Designing a minibinder against a tRNA methyltransferase

The target is tRNA-(guanine-N1)-methyltransferase from Desulfitibacter, possibly just one domain of it.

Target sequence: MKVTDEKSLVEKVPFRAKIDGEPIIIIKVEDELFALHNQCPHLGCALHKGELEGYFLKCPCHDWIFDIRTGEFIDATEIKLPLYQTKIEEGTVYIFKEGRVD

Starting binder sequence: PPPEVPKLEIKIYKKMIKRAAELREELRNDPDAEDYREILLLFNFKKKAIARQFRRYIKALGPGNPIIIELREMLARVGIVP

The two are predicted to dock like this:
């Protein structure tokens, strides 16, 4: 699924998008792209409103911290955010659900 | 009166405290680690989260609540000042 131009992504600024009606965020860190579900698994708070430090995204409601590289809640790694595959082709950013290739 | 904070939330908060103590020990034991900067960043980020959440619990439960007393002791043991 085409989401945006790569030039629209700002370092460490969550970019909001949707896949099949599901809210997602795309985060650029050091020229890498990470796409994650935009809902904290705790109580559903929007993660794009949270603070980002390095690869760590903090939910603004109860301060759960997730590693955006794995989706894992750092204090209980069995709790994970859904991740989405990203692809850049000719300056265009695409996002896919797991197992999908375009 | 019963606490207004779910038991699961307190259980996870205690894990947050223990994990922060582990990160501090990693920093002490290996100051030359290649990922030292990332661990330090994470440790400081977790300290801020822990402190903010503790203030929220005090407001919800009151400073004399047995849960707050226990959490304060845990924080002191690991050297985190809320």
């Amino acid at each position: 699924m085409k989401v945006t131009d790569e030039k629209s992504l700002v370092e460490k600024v969550p970019f909001r998008a949707k896949i099949d009606g599901e809210p997602i965020i795309i985060i650029k860190v050091e020229d890498e792209l990470f796409a994650l579900h935009n809902q904290c698994p705790h109580l559903g708070c929007a993660l794009h409103k949270g603070e980002l430090e390095g690869y760590f995204l903090k939910c603004p409601c109860h301060d759960w911290i997730f590693d955006i590289r794995t989706g894992e809640f750092i204090d209980a790694t069995e709790i994970k955010l859904p991740l989405y595959q990203t692809k850049i082709e000719e300056g265009t950013v695409y996002i896919f659900k797991e197992g999908r290739v375009d | 009166p019963p606490p207004e904070v779910p038991k699961l939330e307190i259980k996870i908060y205690k894990k947050m405290i223990k994990r922060a103590a582990e990160l501090r020990e990693e920093l002490r034991n290996d100051p030359d680690a290649e990922d030292y900067r990332e661990i330090l960043l994470l440790f400081n980020f977790k300290k801020k989260a822990i402190a903010r959440q503790f203030r929220r619990y005090i407001k919800a439960l009151g400073p004399g609540n047995p849960i707050i007393i226990e959490l304060r002791e845990m924080l002191a043991r690991v050297g985190i000042v809320p």

All structures and binding changes here are computed predictions, not measurements.

The first mutant puts asparagine in place of the binder's Glu9, histidine for Phe45, valine for Lys46 and lysine for Ala49. On the target, Glu9 grazes His62, Phe45 lies across Glu51, Glu53, Phe56, Lys58 and Ile65, Lys46 meets Ile74 and Asp75, and Ala49 touches Asp63. The predicted grip is greatly loosened. No reliable pose emerges, and no single mutation can be blamed. The starting design remains the baseline.

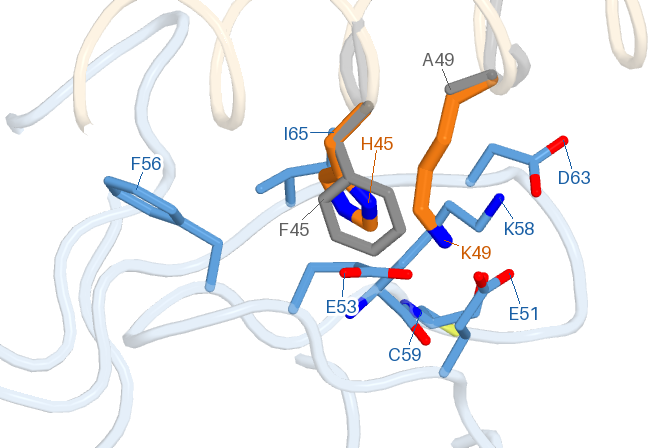
Histidine at 45 and lysine at 49 on the baseline's pose near target Phe56, Lys58 and Asp63, with old side chains gray, new ones orange and target residues blue. Here and below, any dashes link polar atoms that lie close in one sampled model; the text follows the consensus of the predictions, so the two can differ.

With only lysine in place of Ala49, which rests on target Asp63 from the second helix, the binder is predicted to hold far more loosely than the baseline. Its placement becomes uncertain. Although lysine could pair with aspartate, there is probably too little room here.

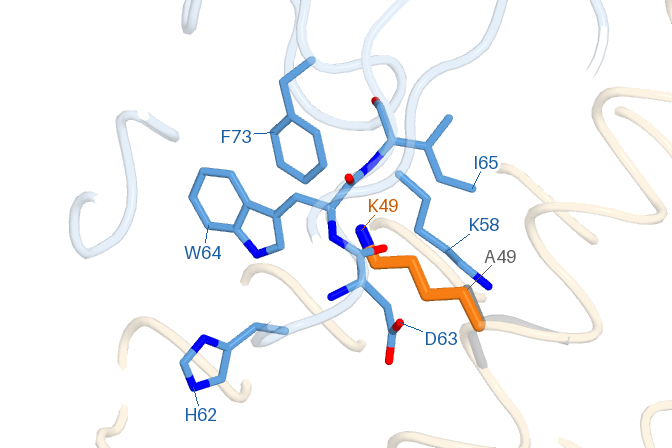
Lysine at 49 on the baseline's pose, near target Lys58, Asp63 and Ile65.

Next comes aspartate in place of the binder's Gln53, which leans on target His62 and hydrogen-bonds to its backbone. This mutant is predicted to bind more weakly. The aspartate gives up those contacts and sits against target Asp63, where like charges probably repel.

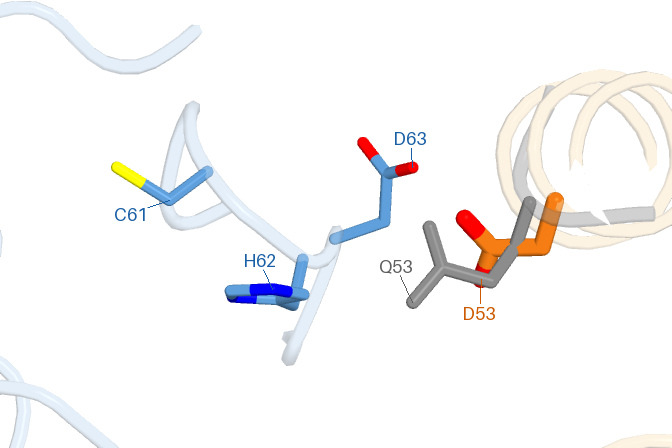
Aspartate at 53, with target His62 and Asp63.

The binder is altered by lysine in place of Phe45, which spans the target's strands, and asparagine for Gln53, the partner of target His62. Its computed grip is much loosened, with no dependable pose. Losing the broad aromatic ring is a plausible cause, though the two mutations are not separated.

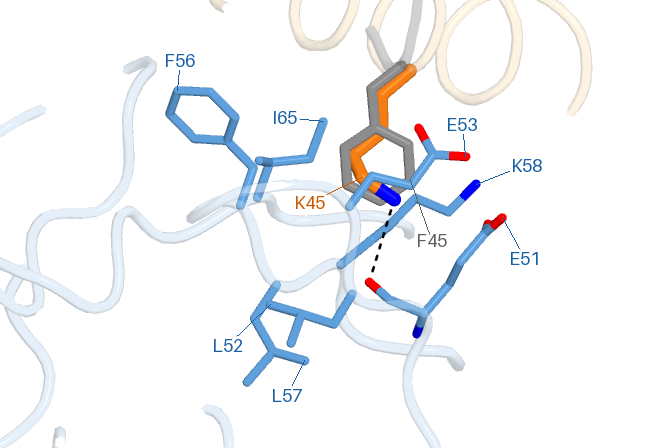
Lysine at 45, with target Glu51, Glu53, Phe56 and Lys58.

The binder's Glu38 rests on target Phe56 and forms a salt bridge with Arg69. With aspartate in its place, the predicted hold is far looser than the baseline's. Asp38 keeps no lasting contact, and the binder's Gln53 also loses its hydrogen bond. The charge is unchanged, so the side chain is probably one carbon too short.

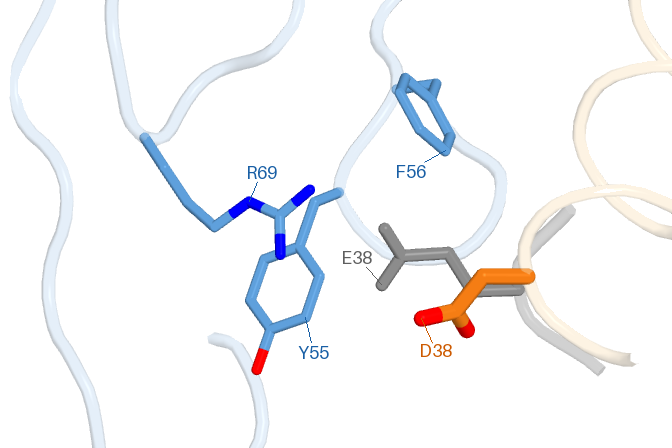
Aspartate at 38, with target Phe56 and Arg69.

Another mutant has tyrosines in place of Glu38 and Lys48, histidine for Arg52 and glycine for Gln53. The first three originals form salt bridges with target Arg69, Glu51 and Asp63 respectively, while Gln53 contacts His62. All told, it is predicted to bind far more weakly. No convincing complex forms, perhaps because so many charge pairs go at once.

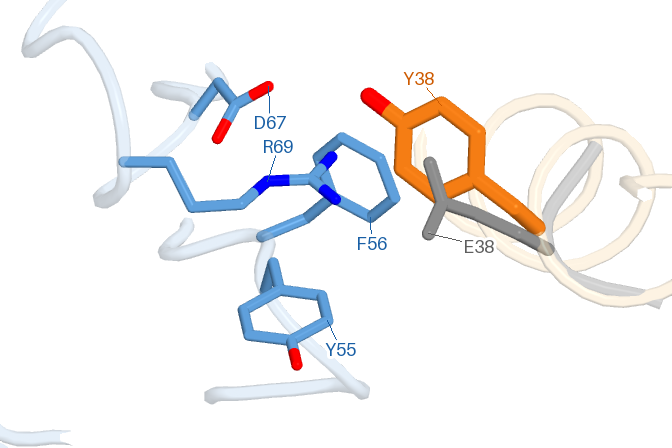
Tyrosine at 38 on the baseline's pose, near target Phe56 and Arg69.

The binder next takes asparagine in place of Arg19, phenylalanine for Leu42, proline for Arg52 and isoleucine for Arg56. On the target, Arg19 touches Asp75, Leu42 meets Phe56 and Ile74, Arg52 engages Pro60 and Asp63, and Arg56 brushes His62. The modelled grip loosens sharply, leaving no trustworthy pose. Proline may disrupt the second helix, or phenylalanine may crowd the interface.

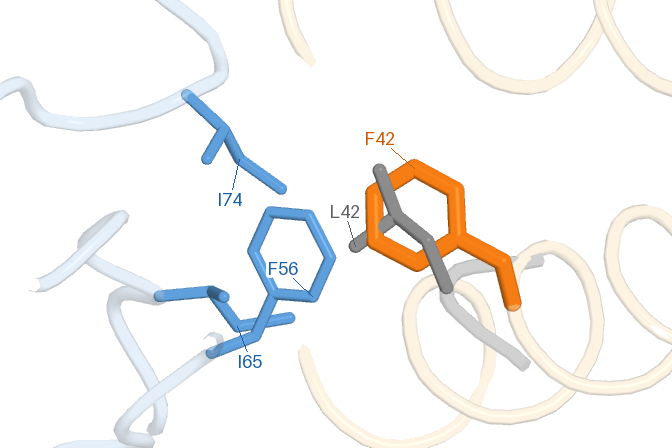
Phenylalanine at 42, with target Phe56, Ile65 and Ile74.

Now isoleucine stands in place of Leu42, glutamate of Phe45, aspartate of Ala49 and histidine of Arg52. The first two originals share target Phe56, and the others share Asp63. The binder is expected to hold far more loosely than the baseline. Its pose is unresolved, but adding two acids opposite target Glu51, Glu53 and Asp63 plausibly causes repulsion.

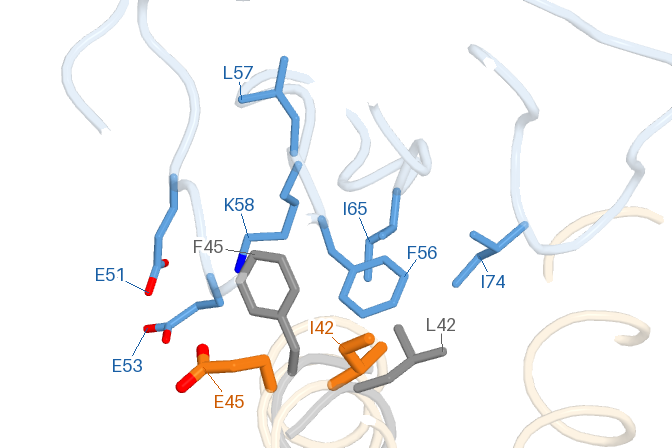
Glutamate at 45 and isoleucine at 42 on the baseline's pose, near target Glu51, Glu53, Phe56 and Ile74.

Leucine in place of Glu9 and alanine for Arg56 replace two binder residues that only skim target His62. This mutant is predicted to bind more weakly. Leu9 settles against target His42, but Ala56 makes no lasting contact and the binder's Gln53 lets go of His62. That loss may outweigh the gain.

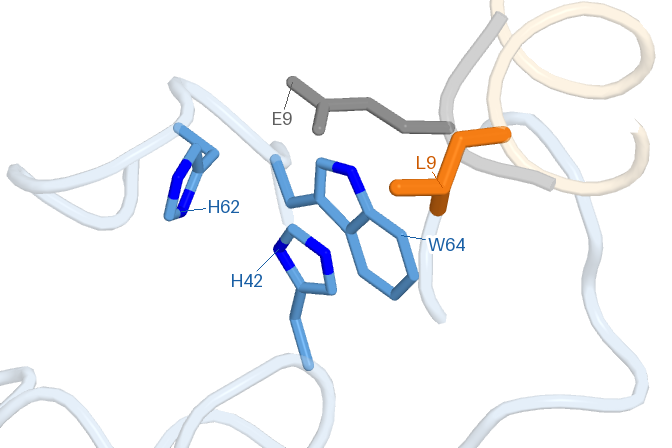
Leucine at 9, with target His42, His62 and Trp64.

Tyrosine in place of the binder's Phe45 adds just a hydroxyl to the ring covering target Phe56, Ile65 and their charged neighbours. The predicted grip is greatly loosened, and no pose is reliable. The site seems to fit phenylalanine too closely to accept an extra polar group.

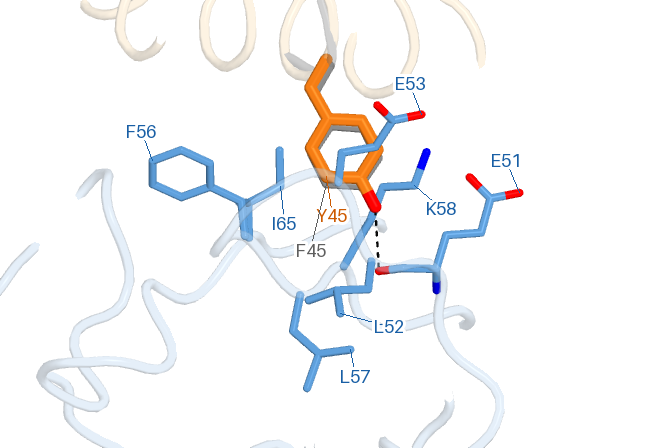
Tyrosine at 45, with target Glu51, Phe56, Lys58 and Ile65.

The next mutant has histidine in place of Arg52 and methionine for Arg56. Arg52 hydrogen-bonds to the backbone of target Pro60 and pairs with Asp63, while Arg56 grazes His62. The binder is predicted to hold more tightly, and this becomes the baseline. His52 rests on target Asp63 and hydrogen-bonds to it, while Met56 has no stable contact. The compact ring may fit better, though either mutation could be responsible. Histidine at 52 thus need not have caused the earlier losses.

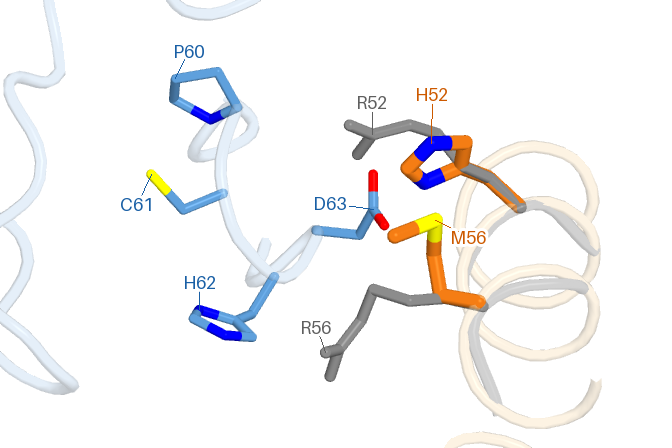
Histidine at 52 and methionine at 56, with target Pro60, His62 and Asp63.

On the binder's first helix, leucine goes in place of Lys15, which hydrogen-bonds to the backbone of target Asp75. The mutant is predicted to bind more strongly and is carried forward. Leu15 only brushes target Asp75 and Ala76, while the binder's Ala49 gains contact with target Lys58. These small changes do not clearly explain the improvement.

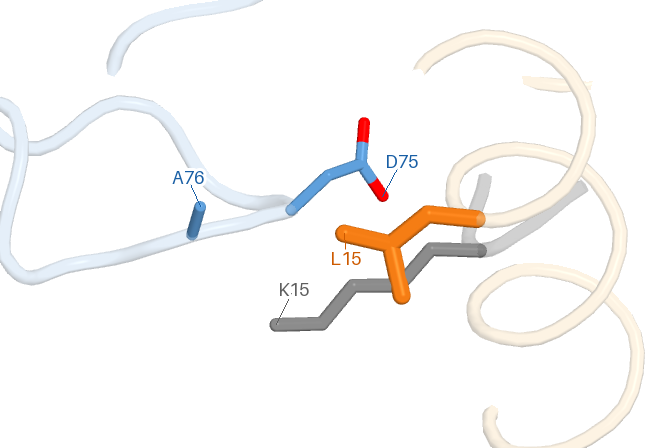
Leucine at 15, with target Asp75 and Ala76.

The binder is then altered by glutamate in place of Leu8, aspartate for Glu9, valine for Gln53 and glutamine for Val81. Leu8 and Val81 have no regular target contact, while Glu9 skims target His62 and Gln53 rests on it. The computed grip tightens, making this the baseline. Asp9 hydrogen-bonds to target His42, and Val53 meets Asp63 without the charge that aspartate brought there. Either may help, but neither is tested alone. Glu8 and Gln81 stay clear of the target, and the binder's Ala49 loses its contact with Lys58.

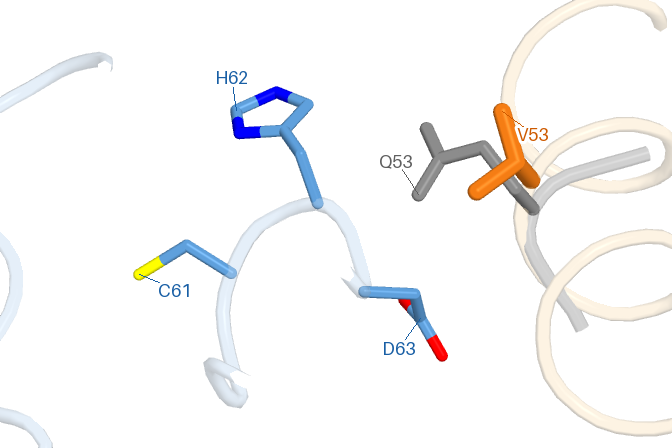
Valine at 53, with target His62 and Asp63.

Tryptophan goes in place of the binder's Leu41, which touches target Glu53 and Phe56, and phenylalanine replaces Lys46, which lies along target Ile74 and pairs with Asp75. The predicted hold is far looser than the baseline's, with no credible pose. Added bulk, the lost salt bridge or both could be responsible.

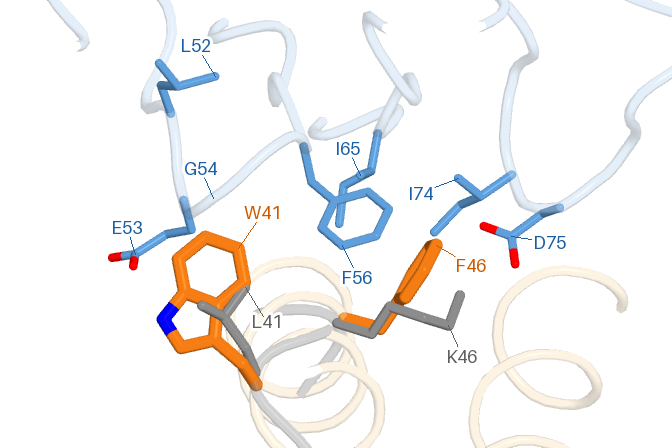
Tryptophan at 41 and phenylalanine at 46 on the baseline's pose, near target Glu53, Phe56, Ile74 and Asp75.

A further mutant has proline in place of Asp9, alanines for Leu15 and Leu42, and leucine for Ala49. On the target, Asp9 bonds to His42, Leu15 grazes Asp75, Leu42 meets Phe56 and Ile74, and Ala49 touches Asp63. All told, it is predicted to bind far more weakly. The pose is uncertain, but crowding at 49 would echo the lysine result, and alanine at 42 may leave a gap.

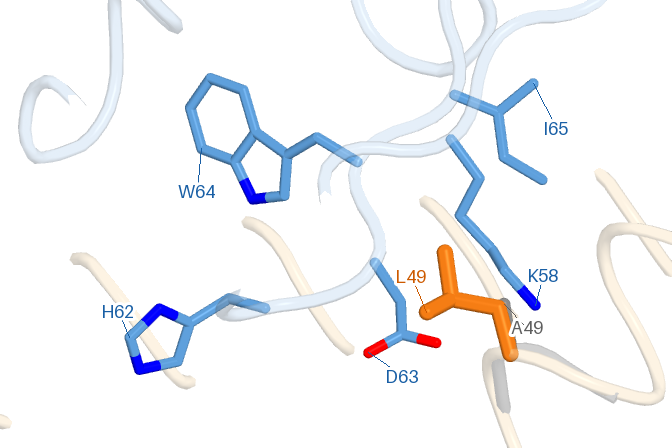
Leucine at 49 on the baseline's pose, near target Lys58, Asp63 and Ile65.

Asparagine alone goes in place of the binder's Arg19, which leans on target Asp75. The predicted grip stays about as it was, and the baseline is kept. Asn19 hydrogen-bonds to Asp75, apparently an even trade.

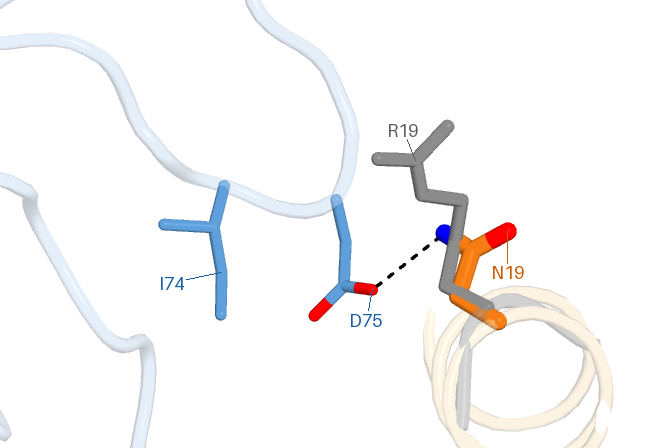
Asparagine at 19, with target Ile74 and Asp75.

The best design therefore carries Glu8, Asp9, Leu15, His52, Val53, Met56 and Gln81. It is predicted to bind far more strongly than the start, with a confidently modelled interface.

Final binder sequence: PPPEVPKEDIKIYKLMIKRAAELREELRNDPDAEDYREILLLFNFKKKAIAHVFRMYIKALGPGNPIIIELREMLARVGIQP

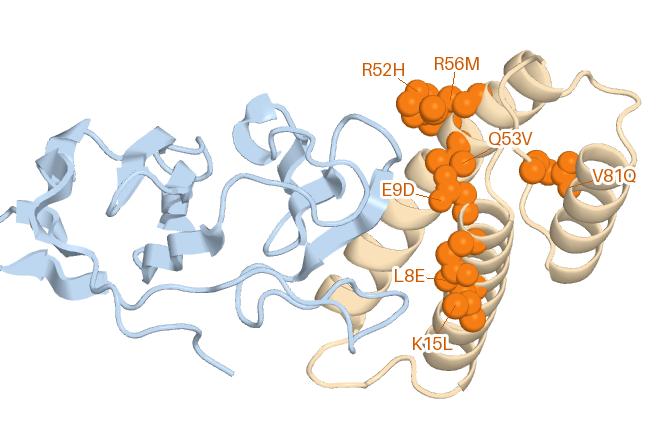
The final complex, with the target pale blue, the binder pale orange and side chains that differ from the start as orange spheres.

The predictions favor a binder whose second helix lays Phe45 across the target's strands, with Leu41 and Leu42 beside it on target Phe56. Position 49 appears to need a small side chain, and position 38 an acid long enough to reach target Arg69. The binder's Lys46 and Lys48 keep salt bridges to target Asp75 and Glu51, though neither is tested alone. Facing target Asp63, the favored design has a hydrogen-bonding histidine at 52 and an uncharged valine at 53.

On the first helix, Asp9 bonds to target His42, Ile12 rests on Trp64 and Phe73, and Met16 touches Asp75. Leucine is favored over lysine at 15, and either arginine or asparagine serves at 19. The predictions argue against replacing Phe45, even with tyrosine, and against bulk at 49, a shorter acid at 38 or a negative charge at 53.